Q: The target is an Ig-like domain of human neuronal cell adhesion molecule.

Target sequence: PTITQQSPKDYIIDPRENIVIQCEAKGKPPPSFSWTRNGTHFDIDKDPLVTMKPGTGTLIINIMSEGKAETYEGVYQCTARNERGAAVS

Starting minibinder: STTVFINIRDEDANLDLSPEELRGMSDDELFRFFMRAVEGSPRGRRRARALRSADRIIFVLKSRNRALLRRLRRVLRKLPRRYALRIIQ

Folding the sequences together gives this model.
């Protein structure tokens, strides 16, 4: 699969809104997505403040409270995988 | 490709510029000042390494210096699409 979209450069975030880390990929069959943060598996399912946009790997991180943004600092890498291969964003 | 998420607050970096000092800086000078502040913080070496290697960079910035924030939003929007700025209150 091929990564087709990454972090948006031209949107404006309300201070009380989410941080978006884009990852989209095309493939047949449609790929699944996983993330690492600082080289370690980033478990989306166990963090209520993080959502992956349906059909993509795009992360939406809710940093509305003070101190939350620091928790999510790091280097993020997206992998899109289907039965035919993988792409690392 | 990778996205780095960097959280910056007034206490993490010296962002104390007066409106007079800001008016005296070109866009390039302001960008260099901002990058020096990011890299000069307590985690500066780790941040510098990530900034050099990442394909996309999201700065999440909390600062009381409103004039600086307004100017930075304009400056970063003009740069290559590698950079994004998110401002939180």

A: All structures and binding outcomes here are computed predictions, not measurements.

Q: What does T3L+V4N+N7K do to the starting binder?

A: It is predicted to be strongly deleterious. In the binder's first strand, T3 pairs backbones with target Y76, V4 rests on target V75, and N7 meets target A69 and E70. The mutant has no reliable pose, so contacts cannot show which change is responsible.

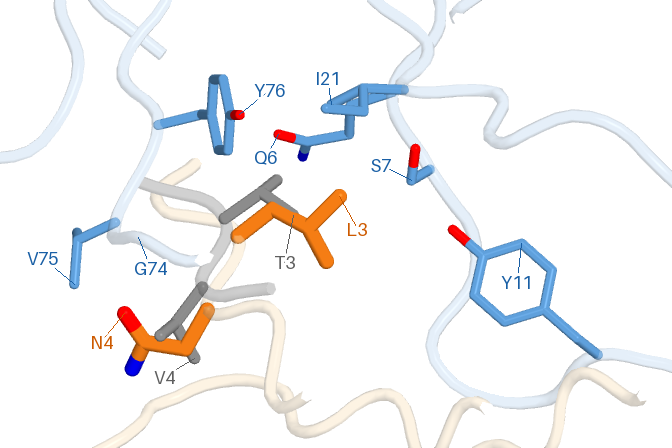
T3L+V4N near target I21, V75 and Y76, with old side chains gray, new ones orange and target residues blue. In every panel, a dashed line is a polar contact in that particular model; the description keeps to bonds found in a majority of the models.

Q: What about T3L+I6R?

A: This pair is predicted to be neutral, so the starting design stays. The binder shifts, and its T2 takes over the contacts with target I21 and Y76 that position 3 loses. Binder R6 keeps I6's contact with target E73 and adds a salt bridge to target E66. Gains and losses may cancel.

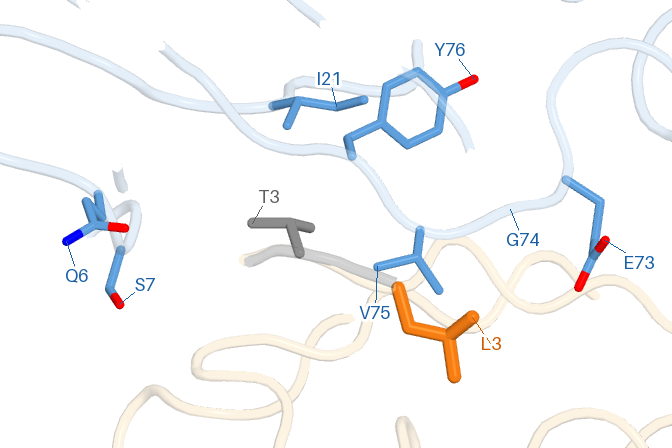
T3L with target I21, E73, G74, V75 and Y76.

Q: How does S1H+N7R+R81D fare?

A: By the model, it is less likely to bind. Binder position 1 switches a hydrogen bond from target Q6 to Q5, R7 forms a salt bridge with target E70, and D81 newly reaches target S7, P8 and K9. However, the pose moves and binder T2 and V4 leave target V75, which may outweigh those additions.

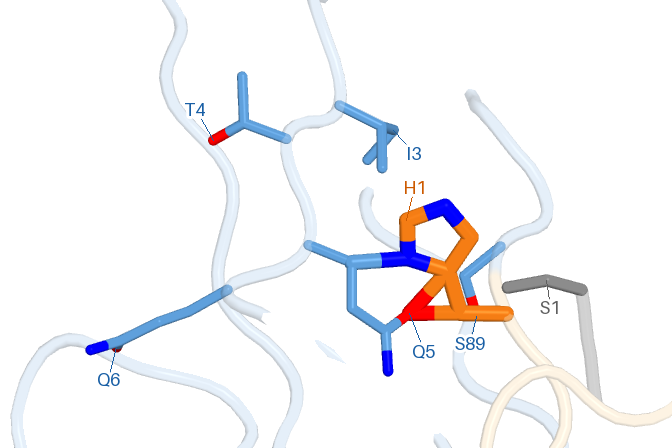
S1H beside target Q5, Q6 and S89.

Q: And V4L+N7F?

A: It is predicted to be beneficial and becomes the best design so far. Binder L4 only grazes target V75, where valine sits more closely. Binder F7 retains the asparagine's contacts with target A69 and E70 and its backbone hydrogen bond to target E73. The ring may cover that helical surface better, but neither mutation is tested alone.

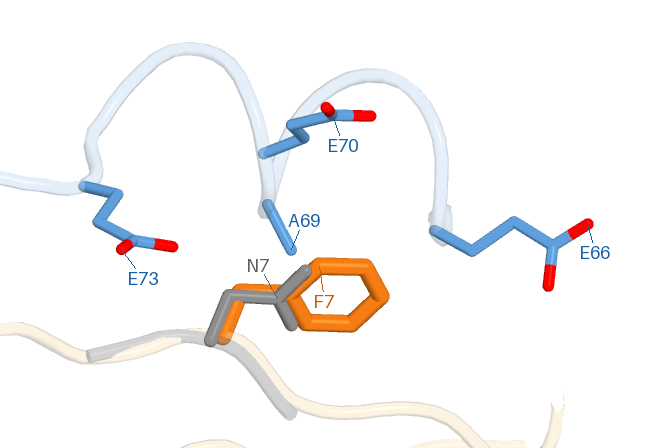
N7F with target E66, A69, E70 and E73.

Q: On that design, what does S1G+L4I+K62A do?

A: The model finds it less likely to bind. Binder G1 preserves the backbone bonds to target S89, and I4 sits closer to target V75 than leucine does. Binder A62 still touches target E66 but lacks the charge for lysine's salt bridge, one possible cost.

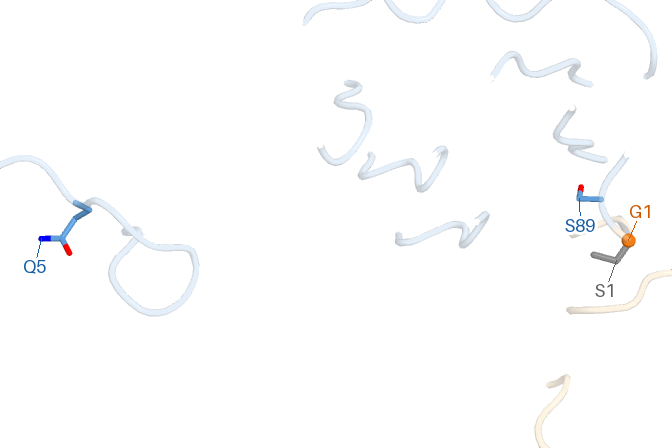
S1G beside target Q5 and S89.

Q: What happens with L4P+I6H+I88R?

A: Binding becomes far less likely, by the model. The three original residues only brush the target, and the mutant cannot be placed with confidence. Proline lacks a backbone amide hydrogen and tends to disrupt strands, so it may distort the binder's pairing strand, though the other mutations could contribute.

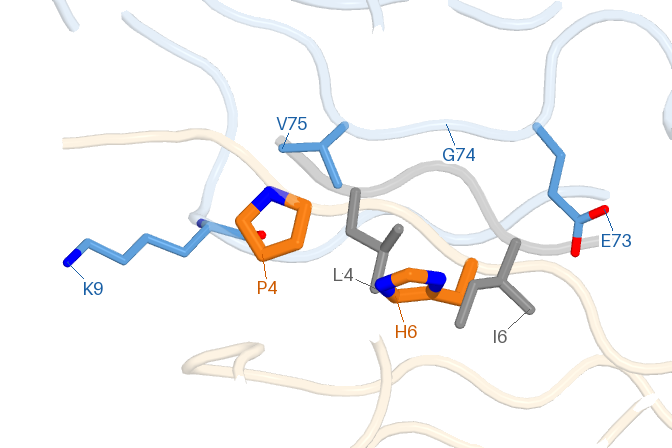
L4P+I6H with target K9, E73, G74 and V75.

Q: How about R77E+I88V?

A: The predicted effect is neutral, and the pair is set aside. Binder position 77 has no lasting target contact with either charge. Binder V88 settles against target E17 and I63, where isoleucine makes only glancing contacts nearby, while binder F5 loses target I63.

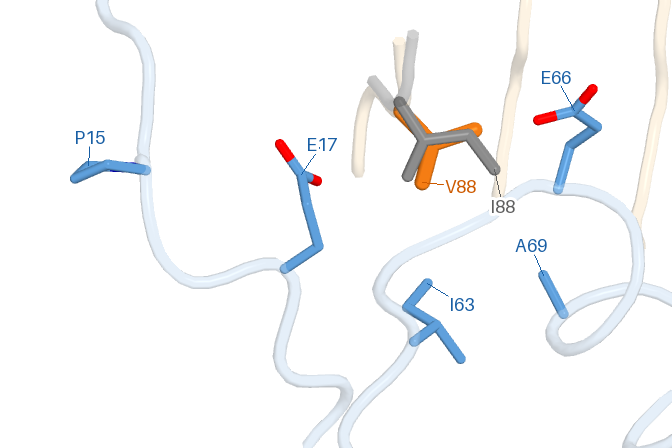
I88V among target P15, E17, I63, E66 and A69.

Q: What comes of L4M+K62N+L85F?

A: This trial is predicted to be deleterious. Binder M4 lies more closely along target E73 to V75, and F85 newly pairs backbones with target I12 and I13. But the binder moves, its F5 leaves target I63, Y72 and E73, and position 62 loses its salt bridge to target E66. The new contacts apparently do not compensate.

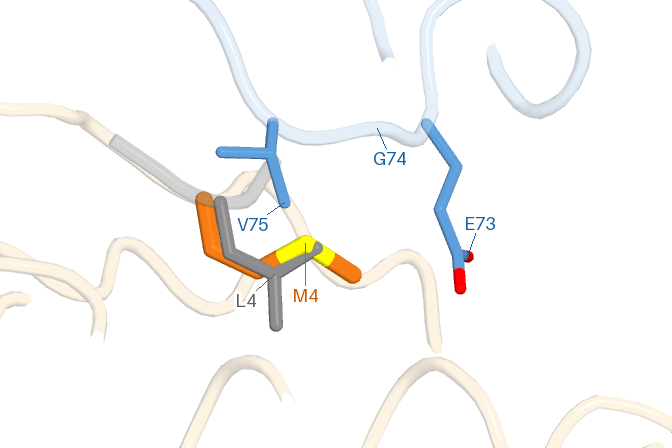
L4M alongside target E73, G74 and V75.

Q: And I58W+R81T+I88H?

A: The model makes it much less likely to bind. Beforehand, binder I58 rests on target I19, while R81 and I88 only skim the target. Tryptophan may be too bulky for that hydrophobic contact, but there is no dependable pose to confirm this.

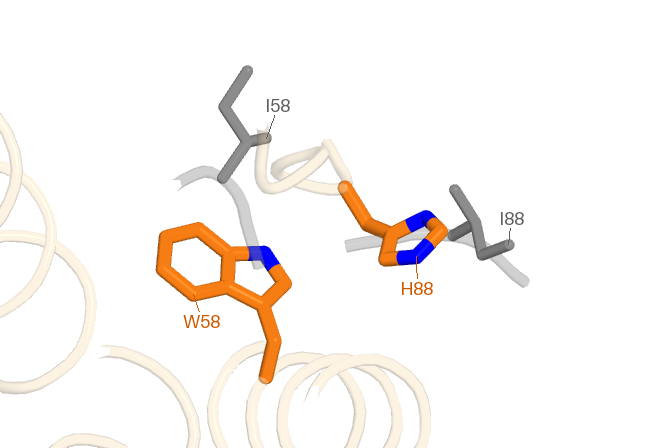
I58W+I88H, with the old binder laid onto the new pose.

Q: What does F5I+D16N+D55A do?

A: It is predicted to be beneficial, and all three mutations join the best design so far. Binder I5 keeps target I19, E73 and Y76 and the backbone pairing with target G74, trading target I63 and Y72 for I21. Isoleucine favors strands and may fit this hydrophobic patch better. Binder positions 16 and 55 make no stable target contact before or after, but removing their negative charges could also help near the target's glutamates.

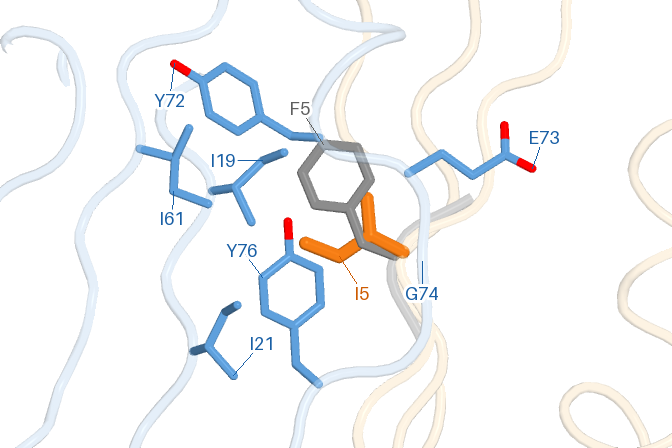
F5I among target I19, I21, Y72, E73, G74 and Y76.

Q: From there, how does I6L+A54G+I88V fare?

A: It is predicted to be neutral and is not kept. Binder position 6 still just grazes target E73, and position 54 stays out of the interface. Binder V88 keeps target I63 and adds target R16, but binder T2 loses its packing and F7 its backbone hydrogen bond.

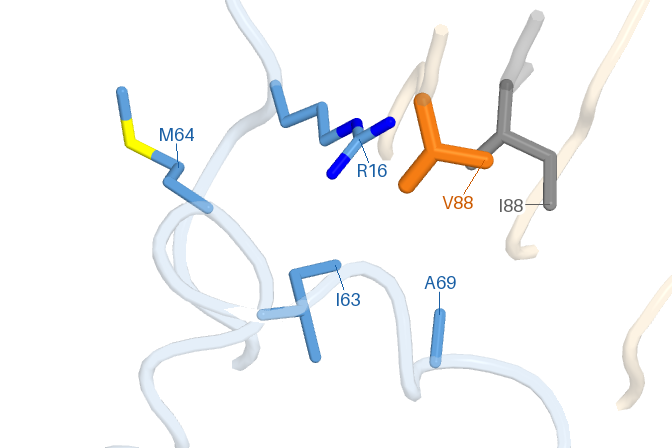
I88V with target R16, I63, M64 and A69.

Q: What about L17I+R47Y+I88V?

A: By the model, binding is about as likely as before, so nothing carries forward. Binder Y47 exchanges arginine's hydrogen bond to target N38 for packing along target E73 to V75, perhaps an even trade. Binder position 88 moves from target I63 to E66, and position 17 remains uninvolved.

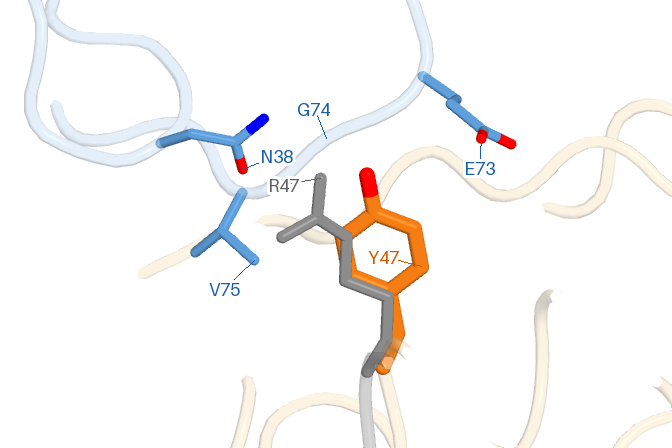
R47Y near target N38, E73, G74 and V75.

Q: And I5M+L79Q+I87V?

A: A strongly deleterious effect is predicted, with no trustworthy pose. Before the change, binder I5 sits against target I19 and Y76, I87 makes a backbone hydrogen bond to target E17, and L79 has no regular target partner. Flexible methionine may support the strand less well, or the other mutations may disturb the binder's fold.

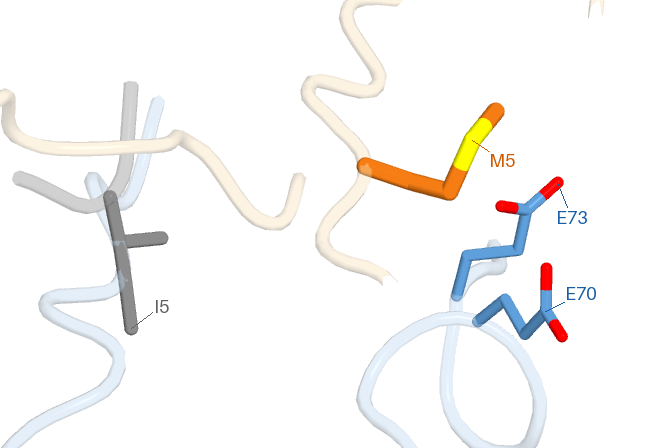
I5M with target E70 and E73, the old binder laid onto the new pose.

Q: What is the effect of F7E+R46E+R86Y?

A: The design is far less likely to bind, by the model, and its placement is uncertain. The mutations replace binder F7, which covers target A69 and E70, and binder R86, which meets target E17 and N18. Binder R46 has no consistent contact. All three make the binder more negative, so repulsion from the target's glutamates is plausible.

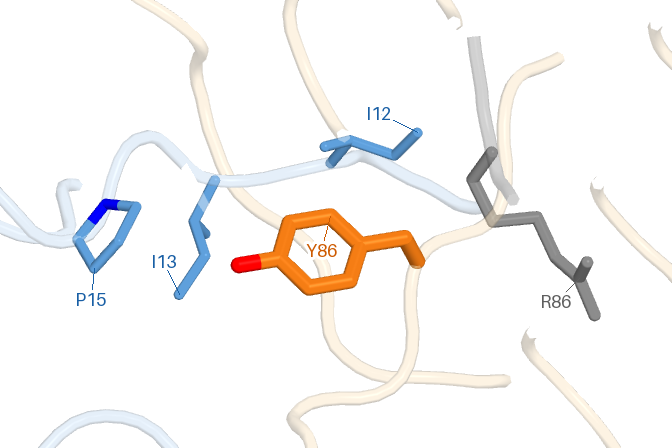
R86Y with target I12, I13 and P15, the old binder laid onto the new pose.

Q: How does I6L+R77E+I88V turn out?

A: It is predicted to be slightly beneficial and becomes the best design so far. Binder L6 lies more firmly on target E73, V88 keeps target I63, and position 77 stays out of contact. Binder R43 gains packing on target E70, while binder R9 loses its salt bridge there. Each mutation also appears in a neutral trial, and the contacts do not clearly explain this small gain.

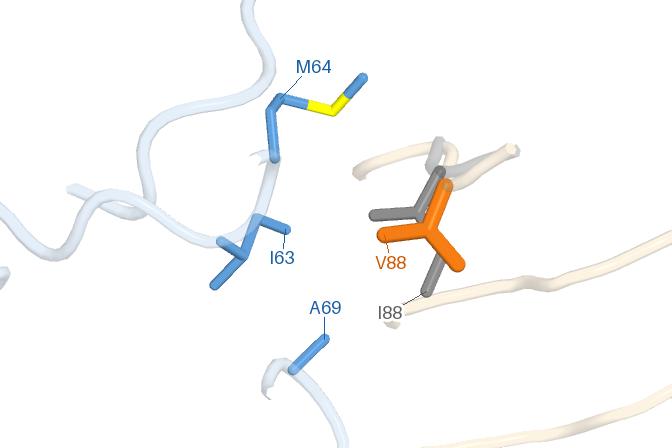
I88V with target I63, M64 and A69, the old binder laid onto the new pose.

Q: With those in place, what does I5F+L6I+R47L do?

A: The prediction is deleterious. Binder F5 adds target A69 and Y72, I6 loosens from target E73, and L47 touches that glutamate in place of arginine's hydrogen bond to target N38. Elsewhere, binder R73 and R86 lose target E17. Those lost contacts may matter more than the ring's wider reach.

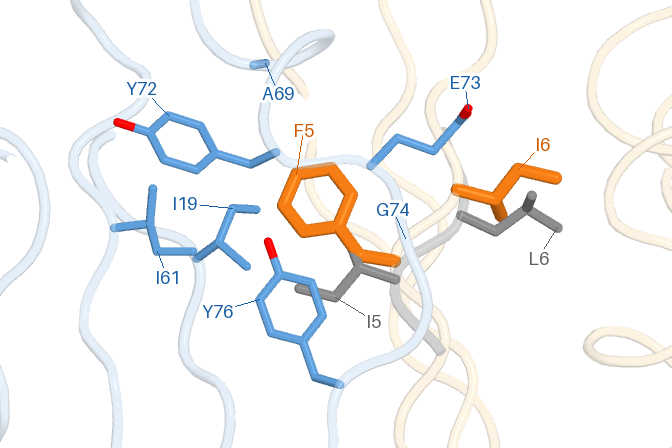
I5F+L6I among target I19, A69, Y72, E73 and Y76.

Q: What about S1T+T2Y+L4T?

A: By the model, it is much less likely to bind. Binder S1 normally bonds to the backbone of target S89, T2 lies on target V75 and Q77, and L4 brushes target G74 and V75. Tyrosine might crowd the strand pairing, but no clear pose emerges to show the cause.

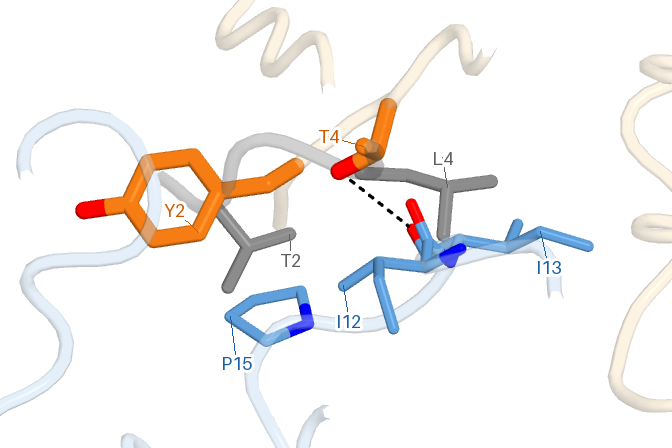
T2Y+L4T with target I12, I13 and P15, the old binder laid onto the new pose.

Q: And R47L+A50L+E77Y?

A: This set is predicted to be strongly deleterious. In the unchanged binder, R47 hydrogen-bonds to target N38, A50 skims target V75, and E77 lacks a target partner. Leucine at position 50 may need more room than is available, though the mutant's placement is too uncertain to tell.

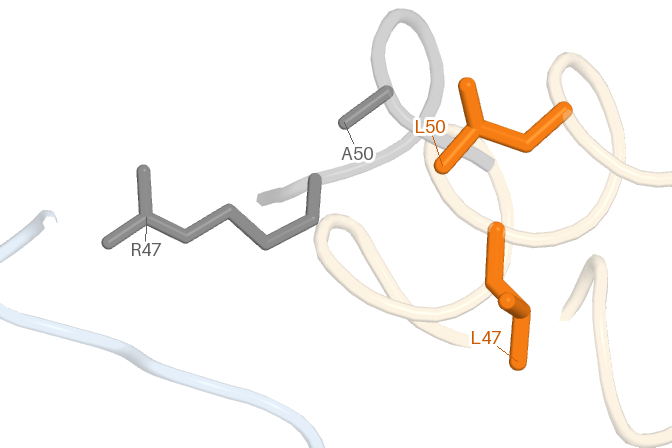
R47L+A50L, with the old binder laid onto the new pose.

Q: How does R43K+R47V fare?

A: It is predicted to be neutral and is not adopted. Binder K43 loses arginine's packing but keeps the salt bridges to target E70 and E73, suggesting that charge is what counts there. Binder V47 gives up the hydrogen bond to target N38, which appears dispensable.

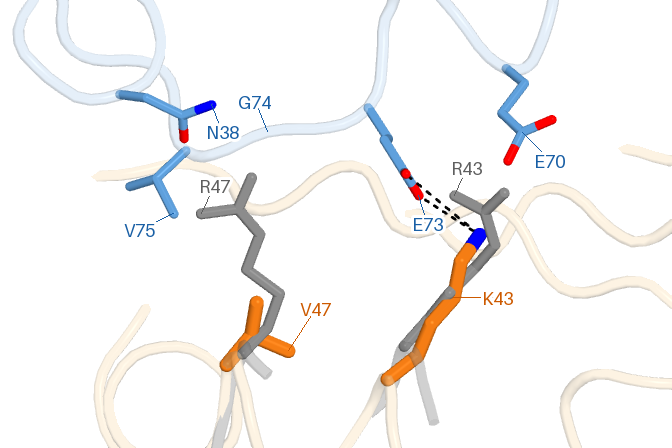
R43K+R47V near target N38, E70, E73 and V75.

Q: Which design is best overall?

A: It carries V4L+F5I+I6L+N7F+D16N+D55A+R77E+I88V. By the model, it is far more likely to bind than the starting design, and its interface is predicted with confidence.

Final sequence: STTLILFIRDEDANLNLSPEELRGMSDDELFRFFMRAVEGSPRGRRRARALRSAARIIFVLKSRNRALLRRLRRVLEKLPRRYALRIVQ

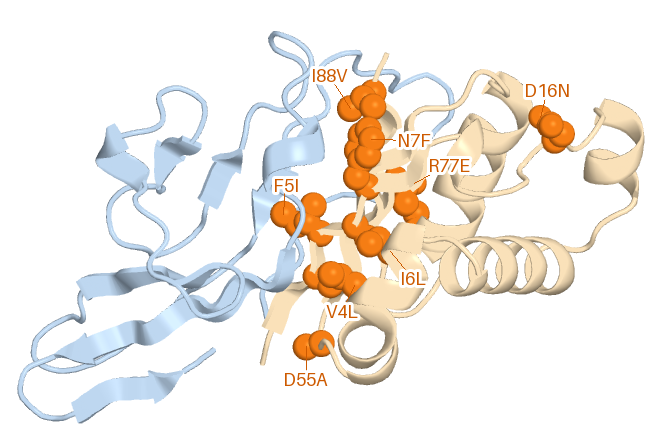
The whole final complex, with the target pale blue, the binder pale orange and side chains that differ from the start as orange spheres.

Q: What does this target want from a binder?

A: The predictions favor an intact first strand, with binder positions 3 and 5 pairing backbones with target Y76 and G74. Along it they favor threonine at 2, isoleucine at 5 against target I19 and Y76, and phenylalanine at 7 over target A69 and E70, with leucines at 4 and 6. Binder I58 and V88 add aliphatic contacts with target I19 and I63.

Around that strand, they favor positive side chains: arginine or lysine at binder 43 for target E70 and E73, and binder R73 and R86 near target E17. Binder position 47 can tolerate tyrosine or valine.

They disfavor proline in the pairing strand, added negative charge facing the target's glutamates, and extra bulk at binder 2, 50 or 58. Because the mutations come in groups, each single-position preference remains an inference.